Biochemist: What is the starting design, and how does it sit?

The target, a META domain-containing protein from Fusobacterium: MKKTAILLGMVFFMFGCSSLKSNSGEMKKEESISSLYSKEYTLENSDITINFEKDRLYGFSGVNRYMGNYTVDKDNIKIENLGSTMMLGESQKMEEETKYLKDLSEVNKFIIEGNKLILTDGKVTLKFQNLAER

The starting 72-residue minibinder: DSPYRVEVEDLGNGRYRPRAYDDEGNEDPVFFVFFNGEIIPVEVSKEEIKNMSRREIQDLVMERAMEKLEQQ

Predicted structure:
Amino acid sequence: MKKTAILLGMVFFMFGCSSLKSNSGEMKKEESISSLYSKEYTLENSDITINFEKDRLYGFSGVNRYMGNYTVDKDNIKIENLGSTMMLGESQKMEEETKYLKDLSEVNKFIIEGNKLILTDGKVTLKFQNLAER
Amino acid sequence: DSPYRVEVEDLGNGRYRPRAYDDEGNEDPVFFVFFNGEIIPVEVSKEEIKNMSRREIQDLVMERAMEKLEQQ
């Protein structure tokens, strides 16, 4: 009936954005993780996505939906507690999904450049783009 | 005691394929979530997902799995 989205609808997005920090001192942010909130980033040449919220991330990993937690210190990021649905899909997509989730769990740095997001561990680099924002 | 039996196939490379079966050996429409080393079965009714896209089903399944984890 409506149990709803109370959990989410009221939880925060309405109150979370009340005037707390937009006062003076708002600056052009360039590498703050919070600039990613409420935007969907798509991995280049793929349909894999990642979305950031304050302490959580989620997306589509090629076959399934996934979620996880993260913490940030400067340009460092640690992604943990990844979970996903376990539906089957096309074999190549499932292989891409497995590689993506493994790589995602191992990244340790993030770089934000305009509408682009880069997650990397120095060996693997995941390049995302927010296609709705140019 | 559960209405289905779950079998899990190890596909290699950290991937698993869980399947649920009824007492007659037919595959049951139960969905699964993997989280922190645990496979969480999620029941949905055919009617509630009848008109959902695959992504909508996955979102529902994830939400219910998280609710089950919070209940313990």

Structural biologist: All structures and binding effects here are computed, not measured. The binder's third strand runs along target residues Gly83 to Met86, with backbone hydrogen bonds from Phe32 to Met86 and from Phe34 to Ser84. Its second helix covers the target's Arg65, Tyr66, Met67 and Met87, with binder Asp59 forming a salt bridge to Arg65. Each mutant is compared with the working design, the best so far.

Biochemist: What does p.Arg54Lys do?

Structural biologist: It is predicted to be deleterious. Arg54, in the second helix, lies against target Met87 and hydrogen-bonds to the backbone of Leu88. Lysine keeps the charge, but the mutant has no reliable pose, suggesting that arginine's reach and guanidinium group matter.

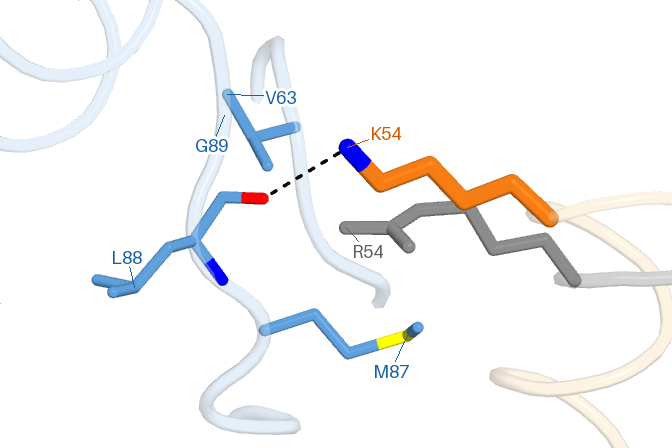
The p.Arg54Lys site by target Met87 and Leu88, with the old side chain gray, the new orange and target residues blue. Dashes in these pictures mark polar contacts in a single prediction; a bond that most other predictions lack is treated as absent in the text.

Biochemist: And p.Arg15Val, in a binder loop?

Structural biologist: Computed binding goes down. Arg15 rests on target Met94, which short, branched valine may not reach, though the mutant's placement is too uncertain to tell.

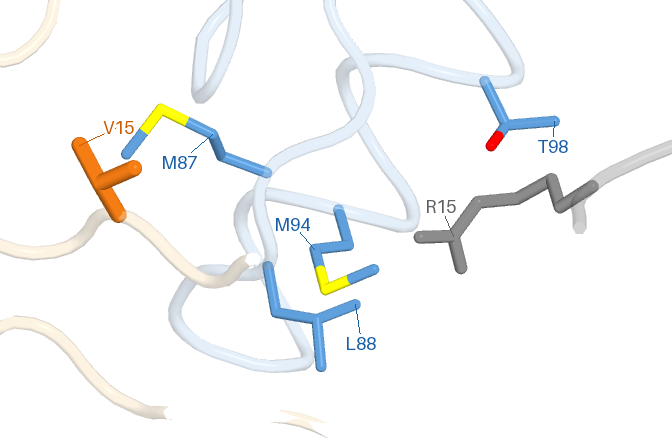
The p.Arg15Val model overlaid on the starting pose, near target Leu88 and Met94.

Biochemist: How about p.Pro18Met?

Structural biologist: That is inferior by the score. Pro18, in the second strand, touches target Met86. With methionine no clear binding arrangement emerges; perhaps a long, flexible chain fits poorly where the compact ring sat.

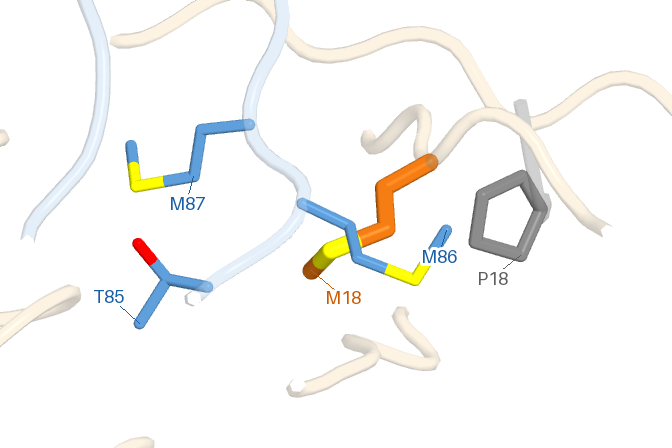
The p.Pro18Met model on the starting pose, beside target Thr85, Met86 and Met87.

Biochemist: What happens with p.Arg15Tyr?

Structural biologist: It is predicted to be damaging. An aromatic ring could in principle replace arginine against target Met94, but no dependable pose supports that.

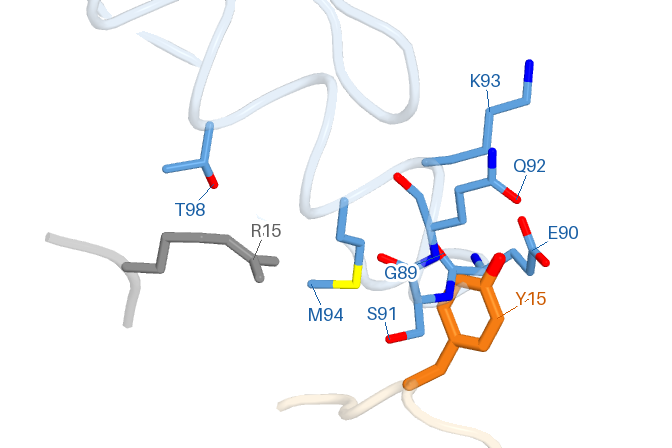
The p.Arg15Tyr model superposed on the starting pose, near target Lys93 and Met94.

Biochemist: And the pair p.Phe34Ala/p.Arg54Tyr?

Structural biologist: Predicted binding falls, and the docking becomes uncertain. Alanine removes the ring that meets target Met86, while tyrosine replaces the arginine that bonds to the target's Leu88 backbone. Either could be responsible.

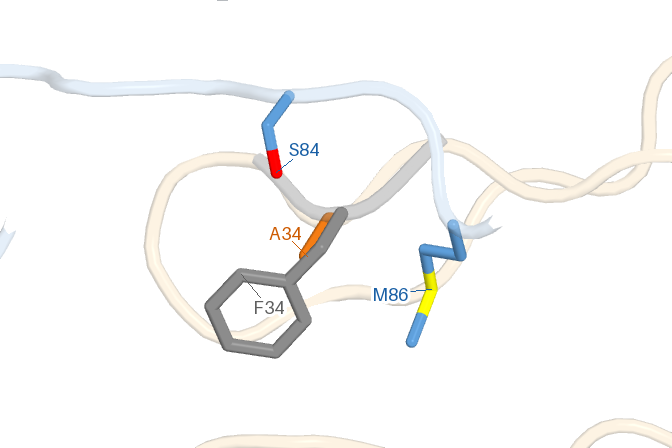
The p.Phe34Ala site, overlaid on the starting pose, with target Ser84 and Met86.

Biochemist: What about p.Phe35Thr?

Structural biologist: The prediction is deleterious. Phe35, on the third strand, covers target Asn81 and Gly83. Glycine leaves room for a flat ring, which threonine probably cannot fill, although this mutant's position is unresolved.

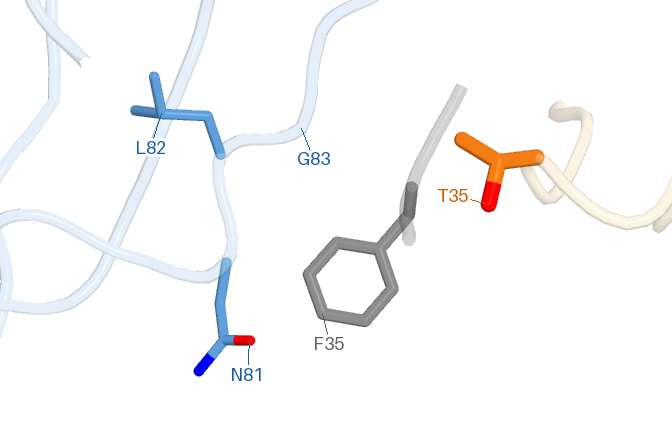
The p.Phe35Thr model on the starting pose, beside target Asn81 and Gly83.

Biochemist: How does p.Val33Thr/p.Arg54Pro fare?

Structural biologist: It is inferior by the score, without a trustworthy pose. Threonine adds polarity where Val33 meets target Thr85. Proline removes arginine's hold on target Met87 and Leu88 and may distort the helix. Their effects cannot be separated.

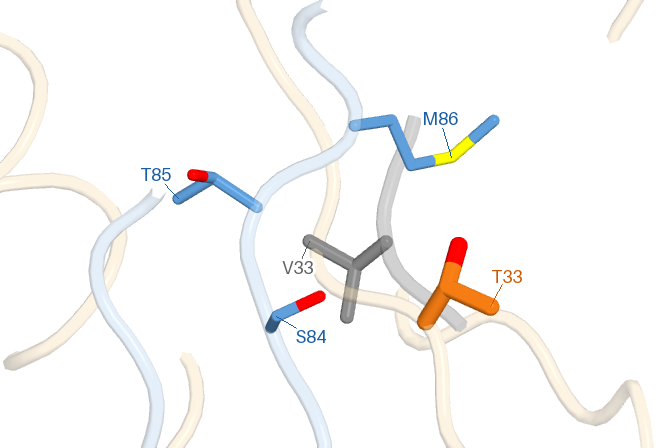
The p.Val33Thr site with target Ser84, Thr85 and Met86.

Biochemist: And p.Arg15Leu/p.Tyr16Gln?

Structural biologist: Computed binding drops. Arg15 contacts target Met94, whereas Tyr16 only grazes Met86. The mutant cannot be placed with confidence, so contacts do not settle which change matters.

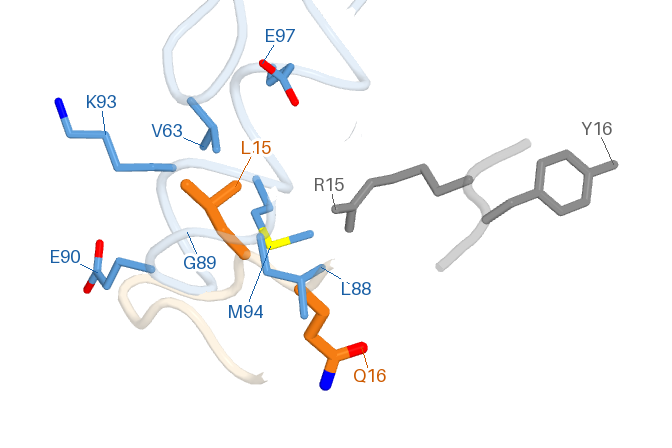
The p.Arg15Leu/p.Tyr16Gln model overlaid on the starting pose, near target Leu88 and Met94.

Biochemist: What of p.Arg15Lys/p.Val61Gly?

Structural biologist: That is predicted to be severely damaging, and no firm pose remains. Lysine is a mild change beside target Met94. Glycine removes the side chain touching target Thr85 and tends to destabilize helices, making it a plausible but unproven culprit.

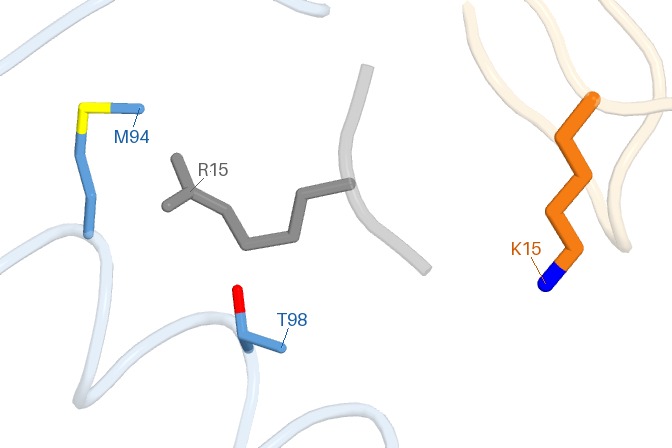
The p.Arg15Lys site, laid onto the starting pose, near target Met94 and Thr98.

Biochemist: How does p.Phe34Lys do?

Structural biologist: It is predicted to be beneficial and becomes the working design. Lysine keeps the backbone bond to target Ser84 and still lies against Met86, presumably through its aliphatic stem. Binder Pro18 and Phe32 stop packing on Met86, and Phe31 leaves Met87. Instead, binder Pro29 meets Met86, and Asp28 touches Leu88 and hydrogen-bonds to its backbone. The gain may come from this reseated loop.

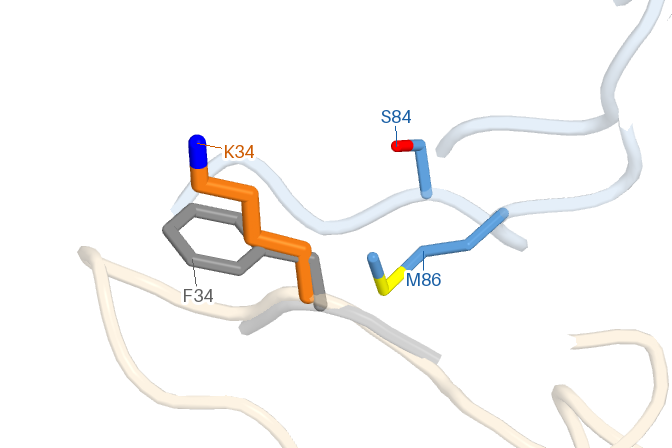
The p.Phe34Lys site against target Ser84 and Met86.

Biochemist: With Lys34 in place, what does p.Phe35Tyr do?

Structural biologist: Computed binding goes down. Tyrosine retains target Asn81 and Gly83 and adds Met67, so extra contact is not enough. Its hydroxyl may be costly to bury there.

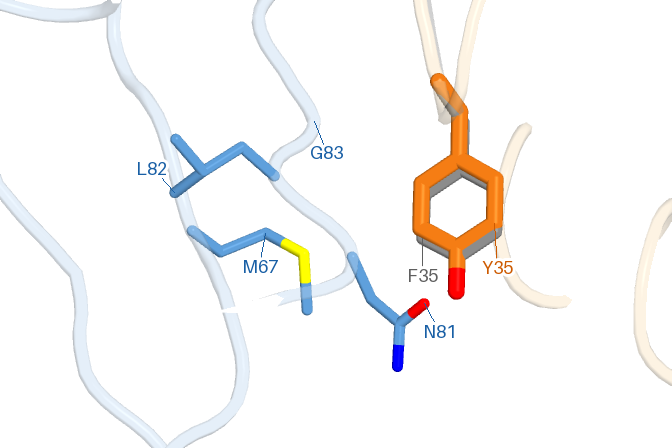
The p.Phe35Tyr site among target Met67, Asn81 and Gly83.

Biochemist: And p.Glu38Ile, on the fourth strand?

Structural biologist: It is far inferior by the score. Neither side chain consistently touches the target, yet the binder shifts. Its Arg15, Arg17 and Phe31 regain their starting contacts, while Asp28 and Pro29 lose target Leu88 and Met86. The effect appears indirect.

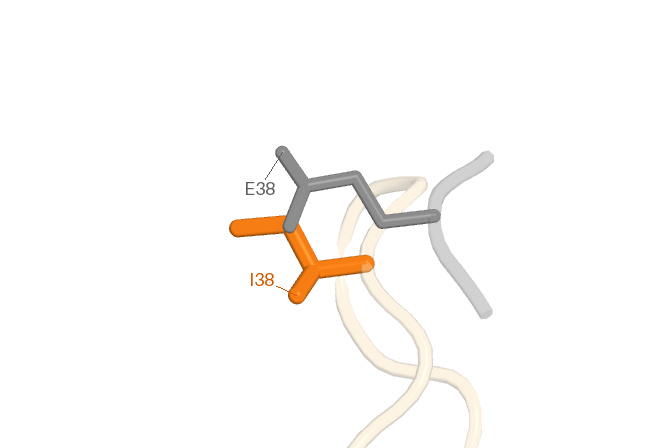
The p.Glu38Ile site, with no target residue close enough to draw.

Biochemist: What about p.Lys34Leu/p.Ile57Val?

Structural biologist: The pair is predicted to be deleterious. Leucine preserves the contacts with target Ser84 and Met86, but the shorter valine loses Ile57's contact with Met87. Binder Pro18 and Phe31 return to those methionines as Asp28 and Pro29 release Leu88 and Met86. Neither mutation can be singled out.

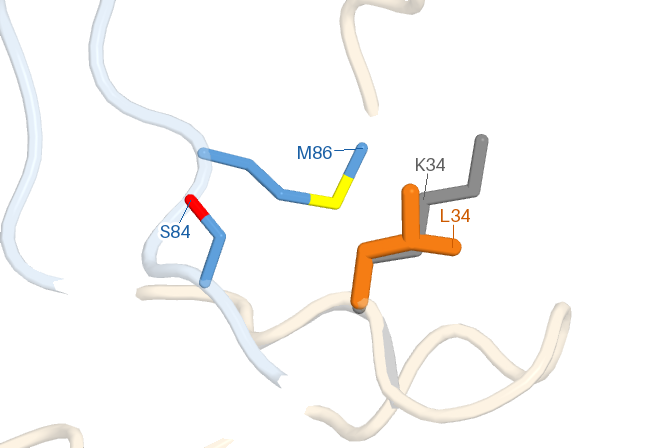
The p.Lys34Leu site beside target Ser84 and Met86.

Biochemist: And p.Arg15Glu/p.Lys46Pro?

Structural biologist: That is predicted to be advantageous, and both join Lys34 in the working design. Arg15 has already left target Met94 in this background, and neither position holds a steady target contact before or after. Reduced positive charge or a stiffer backbone at the first helix might help, but contacts do not explain the gain.

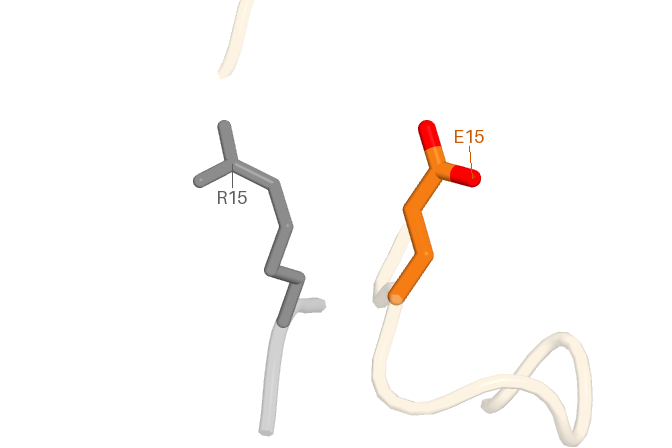
The p.Arg15Glu site, with no target residue within drawing range.

Biochemist: What does p.Phe31Tyr do to that design?

Structural biologist: Computed binding falls sharply. Phe31 has no lasting target contact here, whereas tyrosine settles on target Met87. Binder Tyr4 and Asp28 lose Met87, and Asp28 loses its bond to the Leu88 backbone. The ring seems to displace a better arrangement.

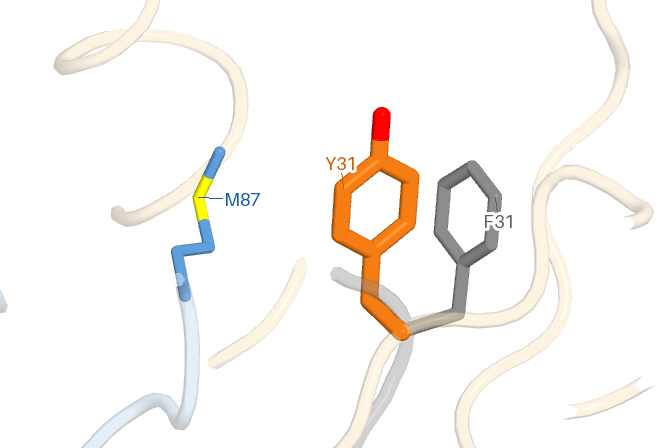
The p.Phe31Tyr site next to target Met87.

Biochemist: And p.Phe31Tyr/p.Phe35Tyr together?

Structural biologist: They are predicted to be strongly damaging. Tyr35 adds target Gly83 to its Asn81 contact, but Tyr31 again occupies Met87, with the same losses at binder Tyr4 and Asp28. That resembles p.Phe31Tyr alone.

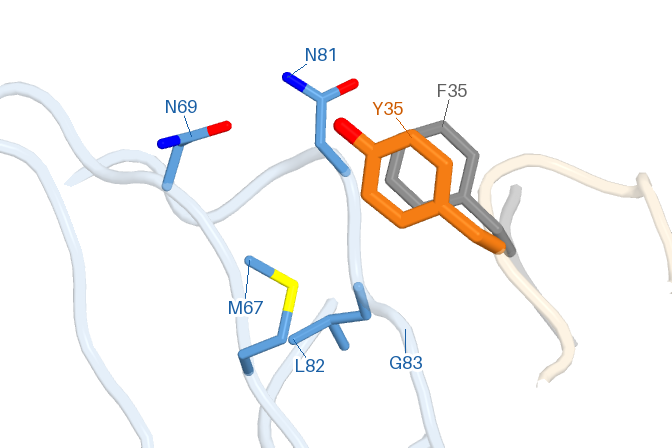
The p.Phe35Tyr site in the double mutant, near target Met67, Asn81 and Gly83.

Biochemist: How about p.Ser2Pro/p.Phe35Tyr?

Structural biologist: It is inferior by the score. Binder position 2 stays clear of the target, while Tyr35 extends from target Asn81 to Gly83 and Met67. This echoes the single tyrosine mutant, although proline may contribute.

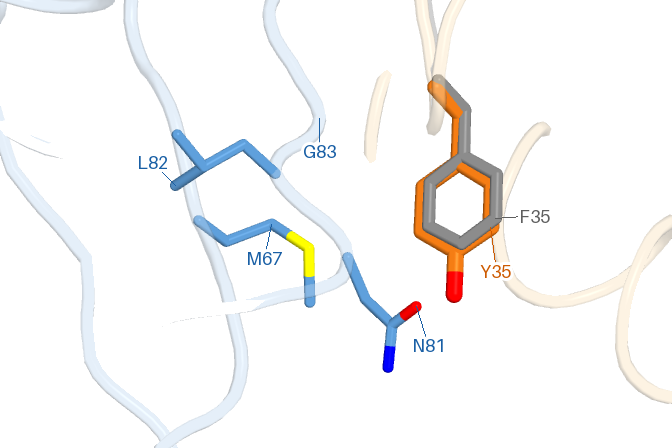
The p.Phe35Tyr site with target Met67, Asn81, Leu82 and Gly83.

Biochemist: What does p.Glu38Ile do in this background?

Structural biologist: Predicted binding again drops steeply. The position still makes no steady target contact, but the binder moves: its Tyr4 and Asp28 leave target Met87, and Asp28's bond to Leu88 disappears. Glutamate may help maintain the binder's orientation, though the contacts do not show how.

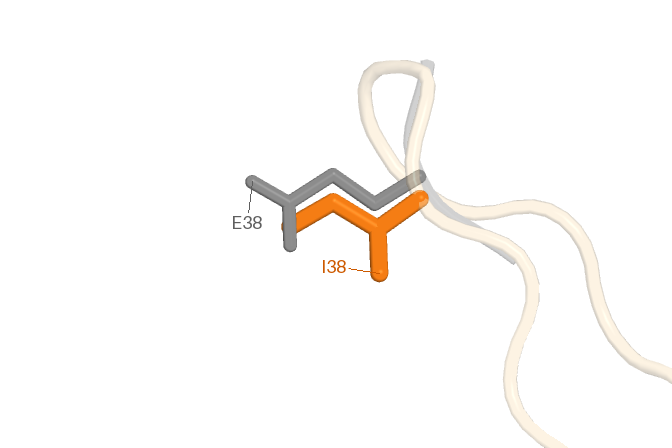
The p.Glu38Ile site, without any target residue near enough to show.

Biochemist: Which design comes out best overall?

Structural biologist: The one carrying p.Arg15Glu/p.Phe34Lys/p.Lys46Pro. It is far superior to the start by the score, with a confidently predicted interface.

Its sequence: DSPYRVEVEDLGNGEYRPRAYDDEGNEDPVFFVKFNGEIIPVEVSPEEIKNMSRREIQDLVMERAMEKLEQQ

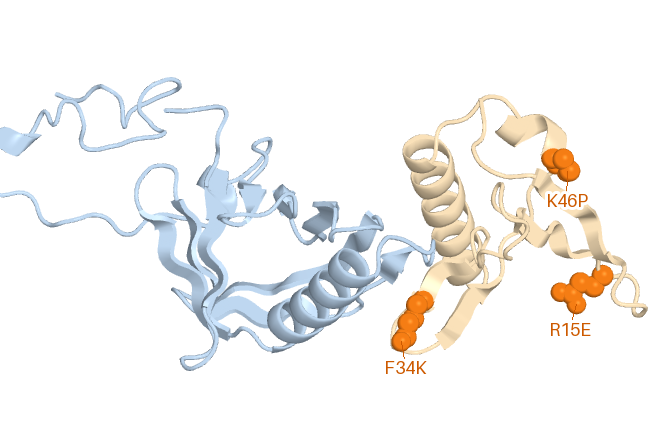
The final complex, with target pale blue, binder pale orange and the side chains of p.Arg15Glu/p.Phe34Lys/p.Lys46Pro as orange spheres.

Biochemist: So what does this target want from a binder?

Structural biologist: The predictions favor a strand paired with the target's backbone, through binder Lys34 to Ser84 and Asn36 to Leu82, with nonpolar surfaces over the target's methionines. Binder Pro29, Phe32, Ile39 and Lys34 cover Met86, while Tyr4, Val30 and Ile57 meet Met87. Both Asp28 and Arg54 touch Met87 and hydrogen-bond to the Leu88 backbone.

On the helix, the modelled interface uses polar Gln58 for the target's Val63 backbone, acidic Asp59 for its Arg65, and binder Met62 and Met66 for its Met67, though these positions are never varied.

The predictions prefer lysine to phenylalanine at binder position 34, phenylalanine at 35, arginine at 54 and glutamate at 38. Glu15 and Pro46 are supported only as a pair. They disfavor methionine at 18, tyrosine at 31 or 35, and changes that pull Asp28 off the target's Leu88, even when new contacts appear elsewhere.